The target was the COX assembly mitochondrial protein from Mesangiospermae: MPEEKQPATTKCDRLQSALMDCHRRIGPGLAREAACRHLNRSLAECLVSVACPEEWEAVRSLCGSGGTGLKRSQCQEAQLSLSVCLSSHQHQLNNPNAE

The starting design was a minibinder of 68 residues: NLEEFFEETMEMAKEMAEENGMEGELEEAVKEGMEAAKKQGGSSKSEILLAIIIHLKFFLLYIQLRNR

This is the structural model for those sequences.
Amino acid sequence: MPEEKQPATTKCDRLQSALMDCHRRIGPGLAREAACRHLNRSLAECLVSVACPEEWEAVRSLCGSGGTGLKRSQCQEAQLSLSVCLSSHQHQLNNPNAE
Amino acid sequence: NLEEFFEETMEMAKEMAEENGMEGELEEAVKEGMEAAKKQGGSSKSEILLAIIIHLKFFLLYIQLRNR
Repeated sequence: MPEEKQPATTKCDRLQSALMDCHRRIGPGLAREAACRHLNRSLAECLVSVACPEEWEAVRSLCGSGGTGLKRSQCQEAQLSLSVCLSSHQHQLNNPNAE
Repeated sequence: NLEEFFEETMEMAKEMAEENGMEGELEEAVKEGMEAAKKQGGSSKSEILLAIIIHLKFFLLYIQLRNR
């Protein structure tokens, strides 16, 4: 069976490791941003799919490039729902600094 | 209150970028959001703000991961 059935947390761990390795190879600056941006985006998408799976899937489905007028309206609704969901998770992740 | 949501997200992103020395990455996230809005065919203020908010949230997730 294809590796596409891999658990999302394992995929995110692999992407995190790849990103850290990319940062170790390339010092800070525009070259790092250009070379590692692909991994950064993949990791962010992975984390979003774990935290807000339904909202993320709606965005992926509805917000393709060059969408129709109806799809663009549905895309905006999906983006708003994803943003609200992400905000609640970001608050929790940023908040428990004590432990 | 979409504008308030955007302002709060942008302020948080600016604070995190300054604390981590990543203001260049923040600028790229904003540019990517504006370009995404254009590719979706959106030119209204709400379409532009929503696209930028999404990319700002991606940027914030990146910083949280880096700080682990």

The site was largely helical, combining hydrophobic target residues such as Ala44, Leu47, Val48 and Leu82 with polar ones such as Asn40, Arg72, Gln76 and Ser83. The binder faced it mainly with its third helix, and every replacement was made in the binder. Nothing was measured at the bench: all structures and effects on binding were computed.

The first design carried Glu47Trp in helix 3, where the glutamate had formed a salt bridge with target Arg72 and rested against Gln76. The predicted consequence was weakened binding. The variant could not be placed reliably on the target, and loss of the charge pair was a plausible cause.

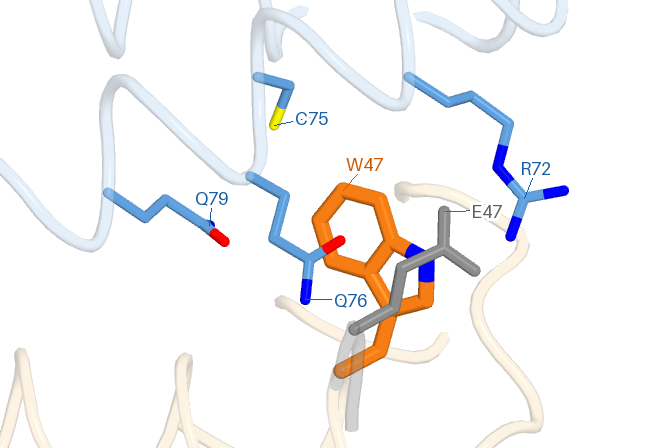
Glu47Trp beside target Arg72 and Gln76, with the old side chain gray, the new one orange and target residues blue. Each close-up shows one of several predicted models, with close polar atoms joined by dashes; the description keeps to bonds found in a majority of the models.

Gly41Trp altered the loop before helix 3, where the glycine backbone had hydrogen-bonded to target Arg72. Under this variant, interaction was predicted to be disfavoured relative to the start. No dependable arrangement emerged; the loop may have needed the flexibility or small size of glycine.

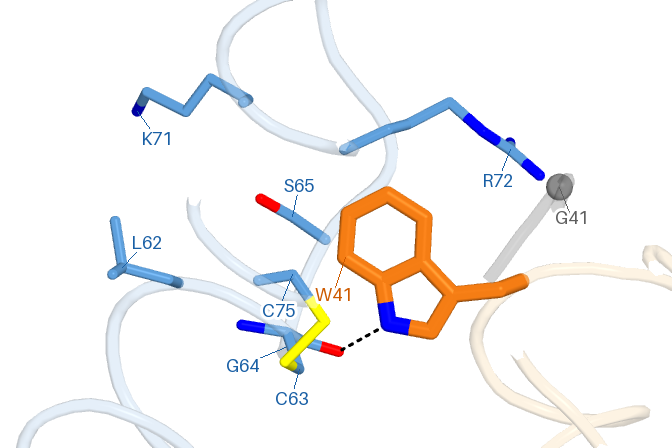
Gly41Trp near target Cys63, Gly64, Ser65 and Arg72.

Gln40Ser shortened a helix 2 residue whose backbone had also bonded to target Arg72. Where it was made, modelled affinity slipped. The complex became uncertain, and a backbone bond alone did not explain why the side chain mattered.

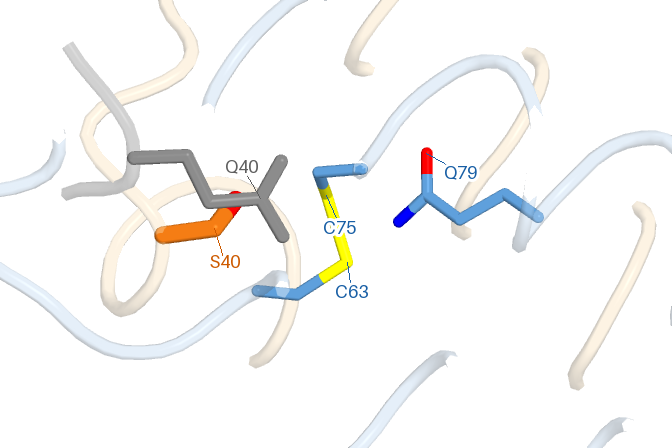
Gln40Ser with target Cys63, Cys75 and Gln79.

Gly33Ala added a methyl group in helix 2, at a position without lasting contact with the target. The computed result was weaker binding than at the start. No clear binding mode was found, and any cause may have lain in the binder's own packing.

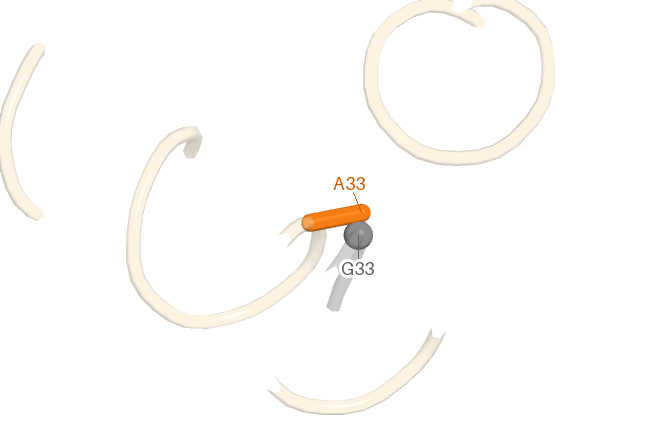
Gly33Ala, with no target residue close enough to be drawn.

Glu47Ser put a small polar residue in place of the glutamate that met target Arg72 and Gln76. Interaction was predicted to be disfavoured, leaving the start as the best design so far. The binder's position was again unresolved. Since both a large and a small neutral residue fared worse, the missing negative charge was the likeliest common cause.

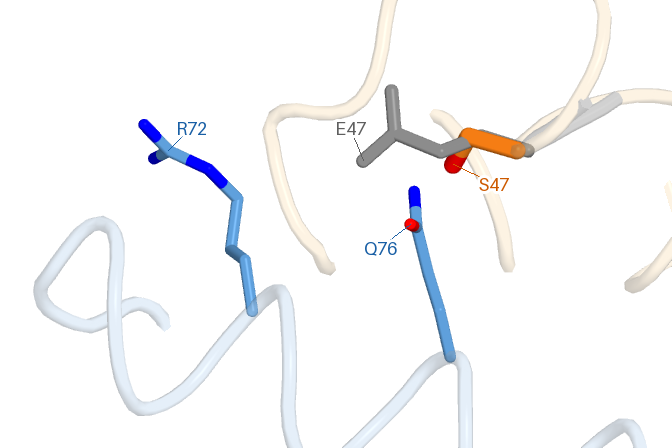
Glu47Ser facing target Arg72 and Gln76.

Phe5Glu replaced a helix 1 ring that had lain against target Ser83 and Ser87. Predicted affinity climbed, and this became the best design so far. Glu5 hydrogen-bonded to Ser83, while binder Glu25 and Ser46 gained bonds to target His23 and Gln76, respectively. A carboxylate probably suited the serine hydroxyl better than a nonpolar ring had.

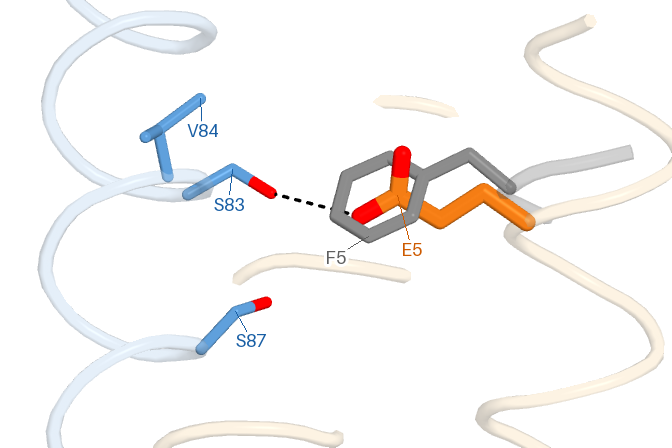
Phe5Glu alongside target Ser83, Val84 and Ser87.

On that background, Leu61Lys introduced a charge in helix 3 where leucine had nestled against target Leu47. The consequence was a severe weakening of predicted binding. No trustworthy complex was obtained, consistent with the cost of stripping water from a charged group at a hydrophobic contact.

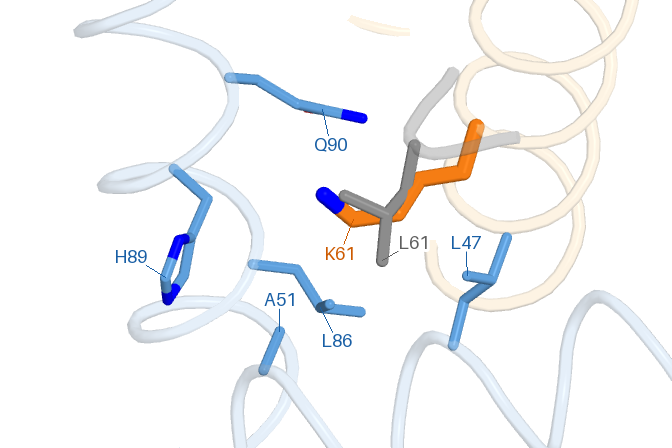
Leu61Lys among target Leu47, Ala51 and Leu86.

Ile54Met exchanged a branched helix 3 residue that had touched target Gln79, Leu82 and Ser83. Under this variant, the modelled interaction was disfavoured. Methionine kept the first two contacts but lost Ser83, suggesting that its flexible chain fitted the space less snugly.

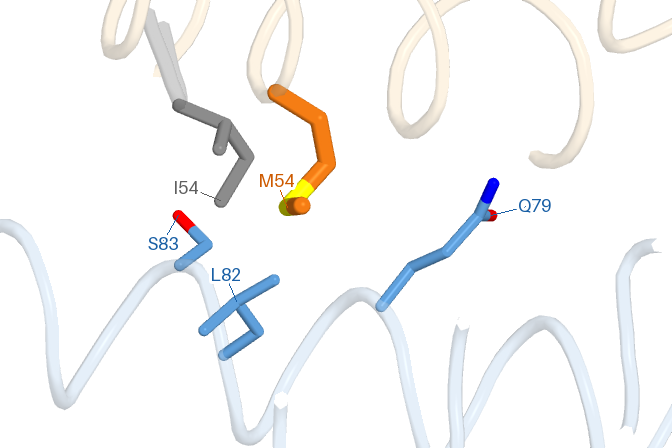
Ile54Met against target Gln79, Leu82 and Ser83.

Phe58Ile removed a helix 3 ring that had contacted target Ala44, Val48, Trp56, Leu82 and Leu86. Computed affinity rose, and the replacement was carried forward with Glu5. Isoleucine retained Ala44, Val48 and Leu86, although some contacts elsewhere lapsed, including the bond from binder Ser46 to target Gln76. The contacts did not explain the gain; perhaps the smaller residue sat more easily between the target helices.

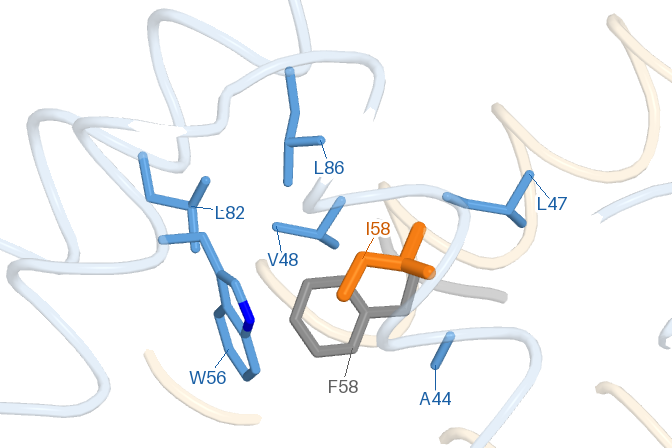
Phe58Ile amid target Ala44, Val48, Trp56 and Leu86.

Gln64His changed a residue late in helix 3 that had leaned on target Gln90. Binding was predicted to be preserved, and the best design so far stood. Histidine lay against target Leu93 and Asn94 and hydrogen-bonded to the latter, apparently trading one peripheral contact for others of similar worth.

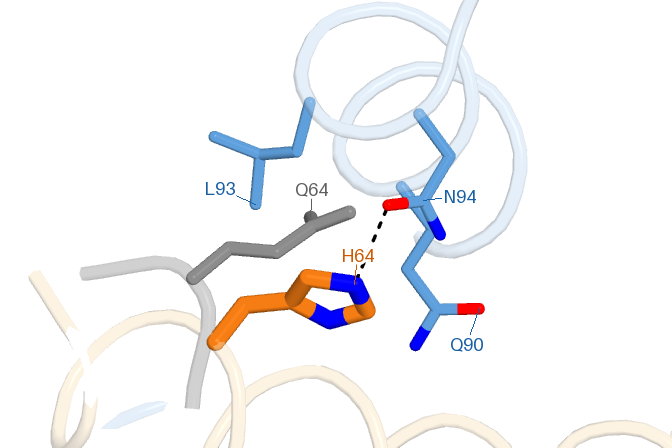
Gln64His near target Gln90, Leu93 and Asn94.

Lys31Asn removed a helix 2 charge that had paired with target Glu33. The computed interaction was essentially unaffected, and lysine was kept. Asparagine made no persistent contact, which suggested that the salt bridge had contributed little, as is common for charge pairs exposed to water.

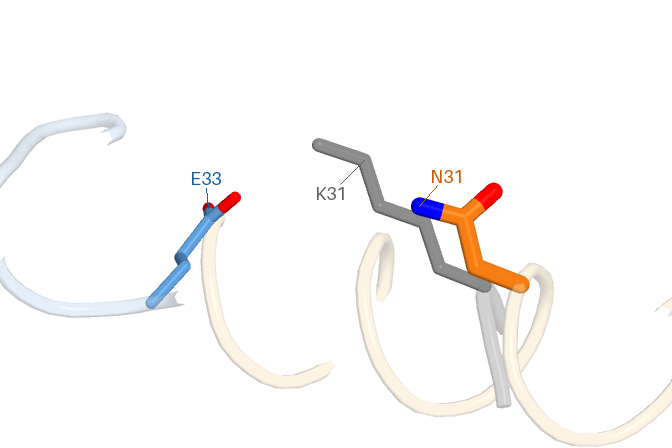
Lys31Asn opposite target Glu33.

Lys57Phe replaced a helix 3 residue that had hydrogen-bonded to target Ser83, Ser87 and Gln90 and touched Leu86. Where it was made, predicted affinity held level, and the replacement was not retained. The ring lay across Leu86, Ser87 and Gln90, so packing may have compensated for the lost bonds.

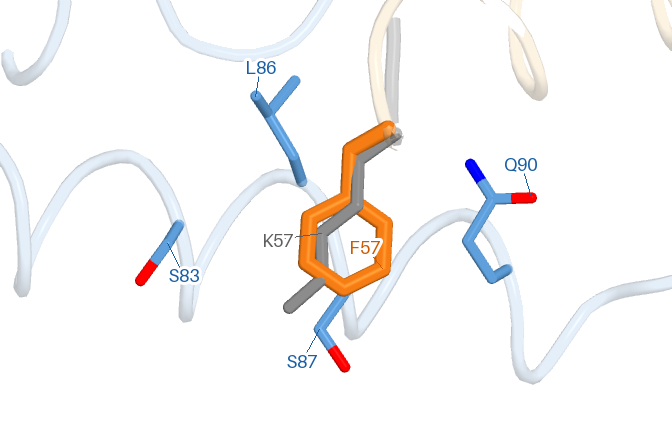
Lys57Phe with target Ser83, Leu86, Ser87 and Gln90.

Tyr62Lys exchanged a helix 3 aromatic residue that had rested on target Gln16, Leu43 and Leu47. The predicted consequence was greatly strengthened binding, and Lys62 joined Glu5 and Ile58 in the best design so far. It packed against target Leu43, Ala44 and Leu47, hydrogen-bonded to Asn40 and bonded through its backbone to Gln16. Binder Glu35 also gained a salt bridge with target Arg41. A slender chain with a polar tip probably suited this boundary between hydrophobic and polar surface.

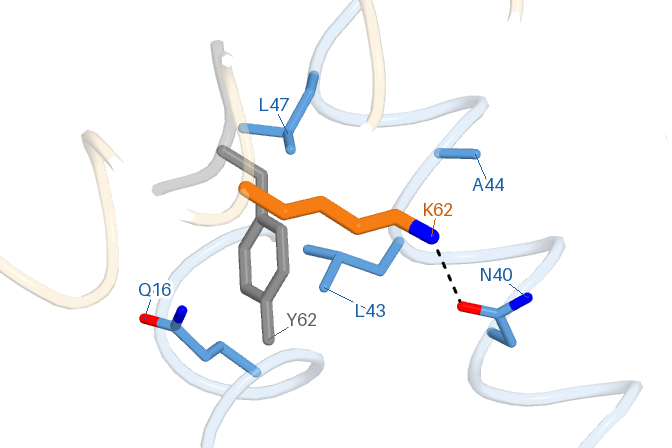
Tyr62Lys among target Gln16, Asn40, Leu43 and Leu47.

Ser46Phe enlarged a residue early in helix 3 that had hydrogen-bonded to target Gln76. Under this variant, the modelled interaction was much the same, and serine stayed. The ring packed against Gln76 while binder Glu47 gained a bond to it, possibly making up for the one removed.

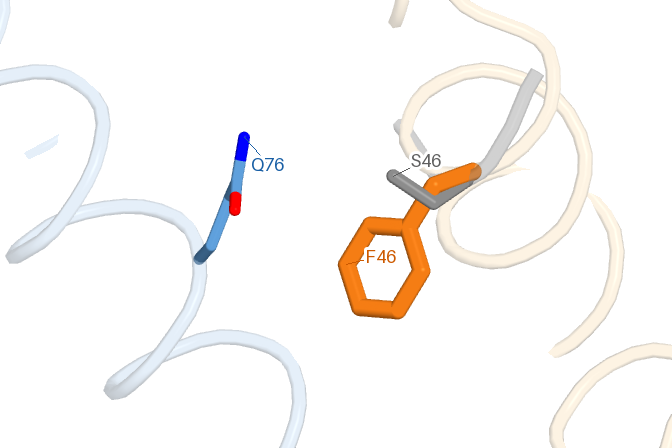
Ser46Phe beside target Gln76.

Lys62Gln put a neutral amide in place of the lysine that met target Gln16, Asn40, Leu43, Ala44 and Leu47. Predicted affinity was preserved, and lysine remained. Glutamine still bonded to Asn40 and touched both leucines, implying that reach and a hydrogen-bonding tip mattered more here than positive charge.

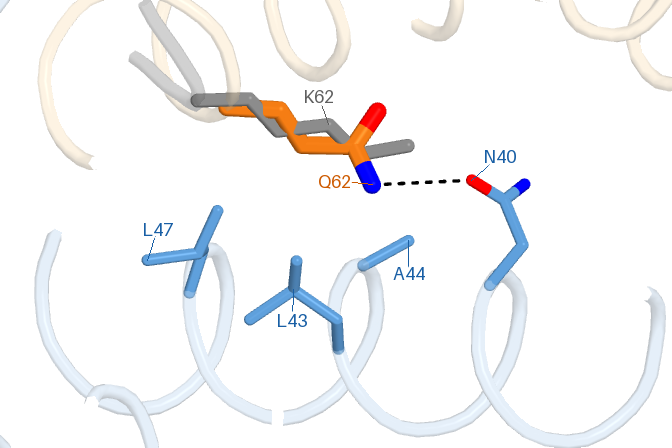
Lys62Gln with target Asn40, Leu43, Ala44 and Leu47.

Gln64Arg lengthened a residue that by now bonded to the backbone of target His89 and lay against Leu93. Computed binding was about the same, so the replacement was set aside. Arginine kept only the Leu93 contact. Together with the histidine variant, this pointed to a position tolerant of different polar side chains.

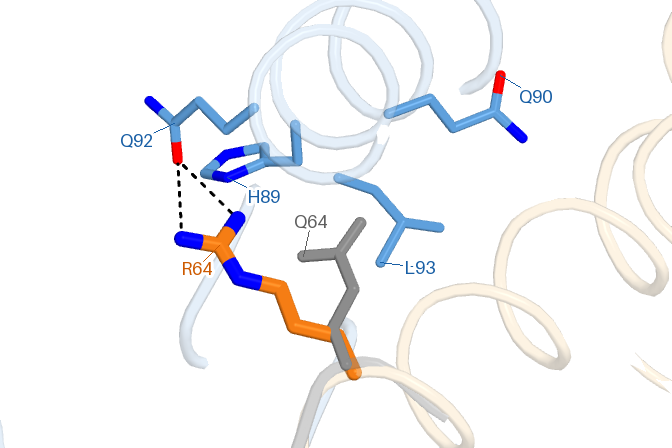
Gln64Arg near target His89, Gln90 and Leu93.

Arg66Met removed a charge near the end of helix 3, where arginine had only grazed target Gln16 and Met20. Interaction was predicted to be disfavoured. Methionine settled against target Leu19 and contacts shifted elsewhere: binder Glu25 gained a salt bridge with target Arg32, but binder Lys31 and Glu35 lost theirs, and Lys62 lost its bond to target Gln16. The cost may have come from this wider rearrangement.

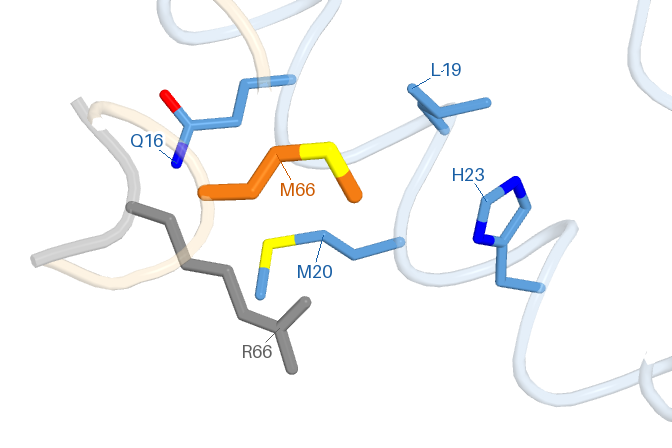
Arg66Met alongside target Gln16, Leu19 and Met20.

Glu35Tyr replaced the helix 2 glutamate that had formed a salt bridge with target Arg41. Modelled affinity was maintained, and the best design so far was unchanged. Tyrosine merely brushed Arg41, so this charge pair also seemed dispensable.

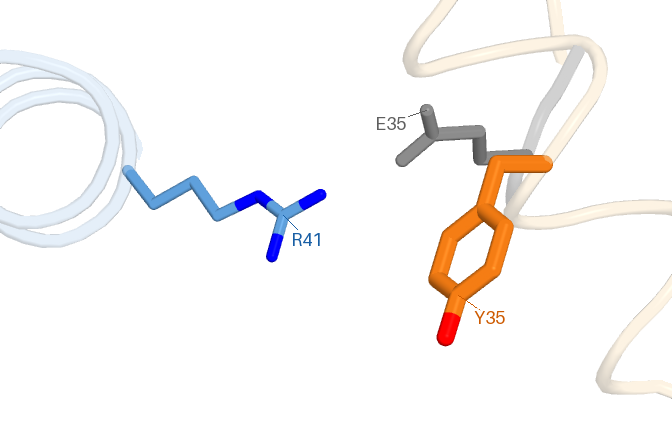
Glu35Tyr facing target Arg41.

Ile54Glu placed a carboxylate where isoleucine had fitted against target Gln79, Leu82 and Ser83. The predicted consequence was weakened binding. Glutamate touched only Gln79, and binder Glu5 lost its bond to target Ser83. Because methionine had also fared worse, the position appeared to depend on shape as well as hydrophobicity.

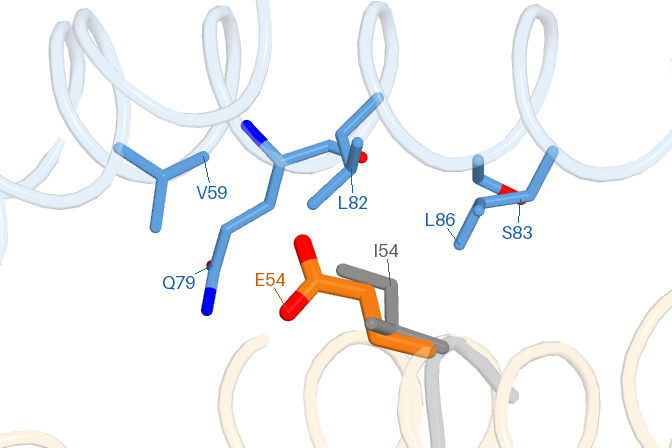
Ile54Glu with target Gln79, Leu82 and Ser83.

The best design overall combined Phe5Glu, Phe58Ile and Tyr62Lys. It was predicted to bind far better than the start, through a confidently modelled interface, and had this sequence: NLEEEFEETMEMAKEMAEENGMEGELEEAVKEGMEAAKKQGGSSKSEILLAIIIHLKIFLLKIQLRNR

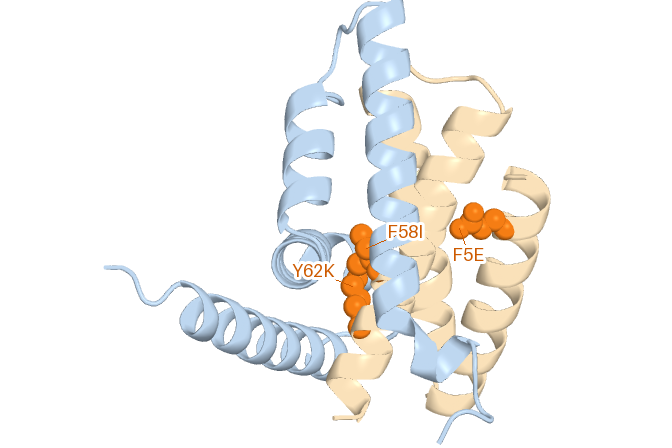
The whole final complex, with the target pale blue, the binder pale orange and the side chains that differ from the start as orange spheres.

Taken together, the predictions favoured an interface carried by binder helix 3, with aliphatic residues at its centre: Ile54 against target Leu82, Ile58 against Ala44 and Val48, and Leu61 against Leu47. Binder Leu50, Leu60 and Leu65 extended this surface but were not varied. Around it, the predictions favoured polar groups matched to their partners: an acid at binder position 47 for target Arg72, glutamate over phenylalanine at position 5 for target Ser83, and lysine or glutamine at position 62 to cross target Leu43 and Leu47 and reach Asn40.

Binder positions 31, 35, 46, 57 and 64 tolerated the replacements tried, without predicted benefit. The models argued most strongly against lysine at position 61, and also against methionine or glutamate at 54 and a neutral residue at 47. They likewise favoured keeping binder Gly33, Gln40, Gly41 and Arg66, whose importance was not evident from side-chain contacts alone.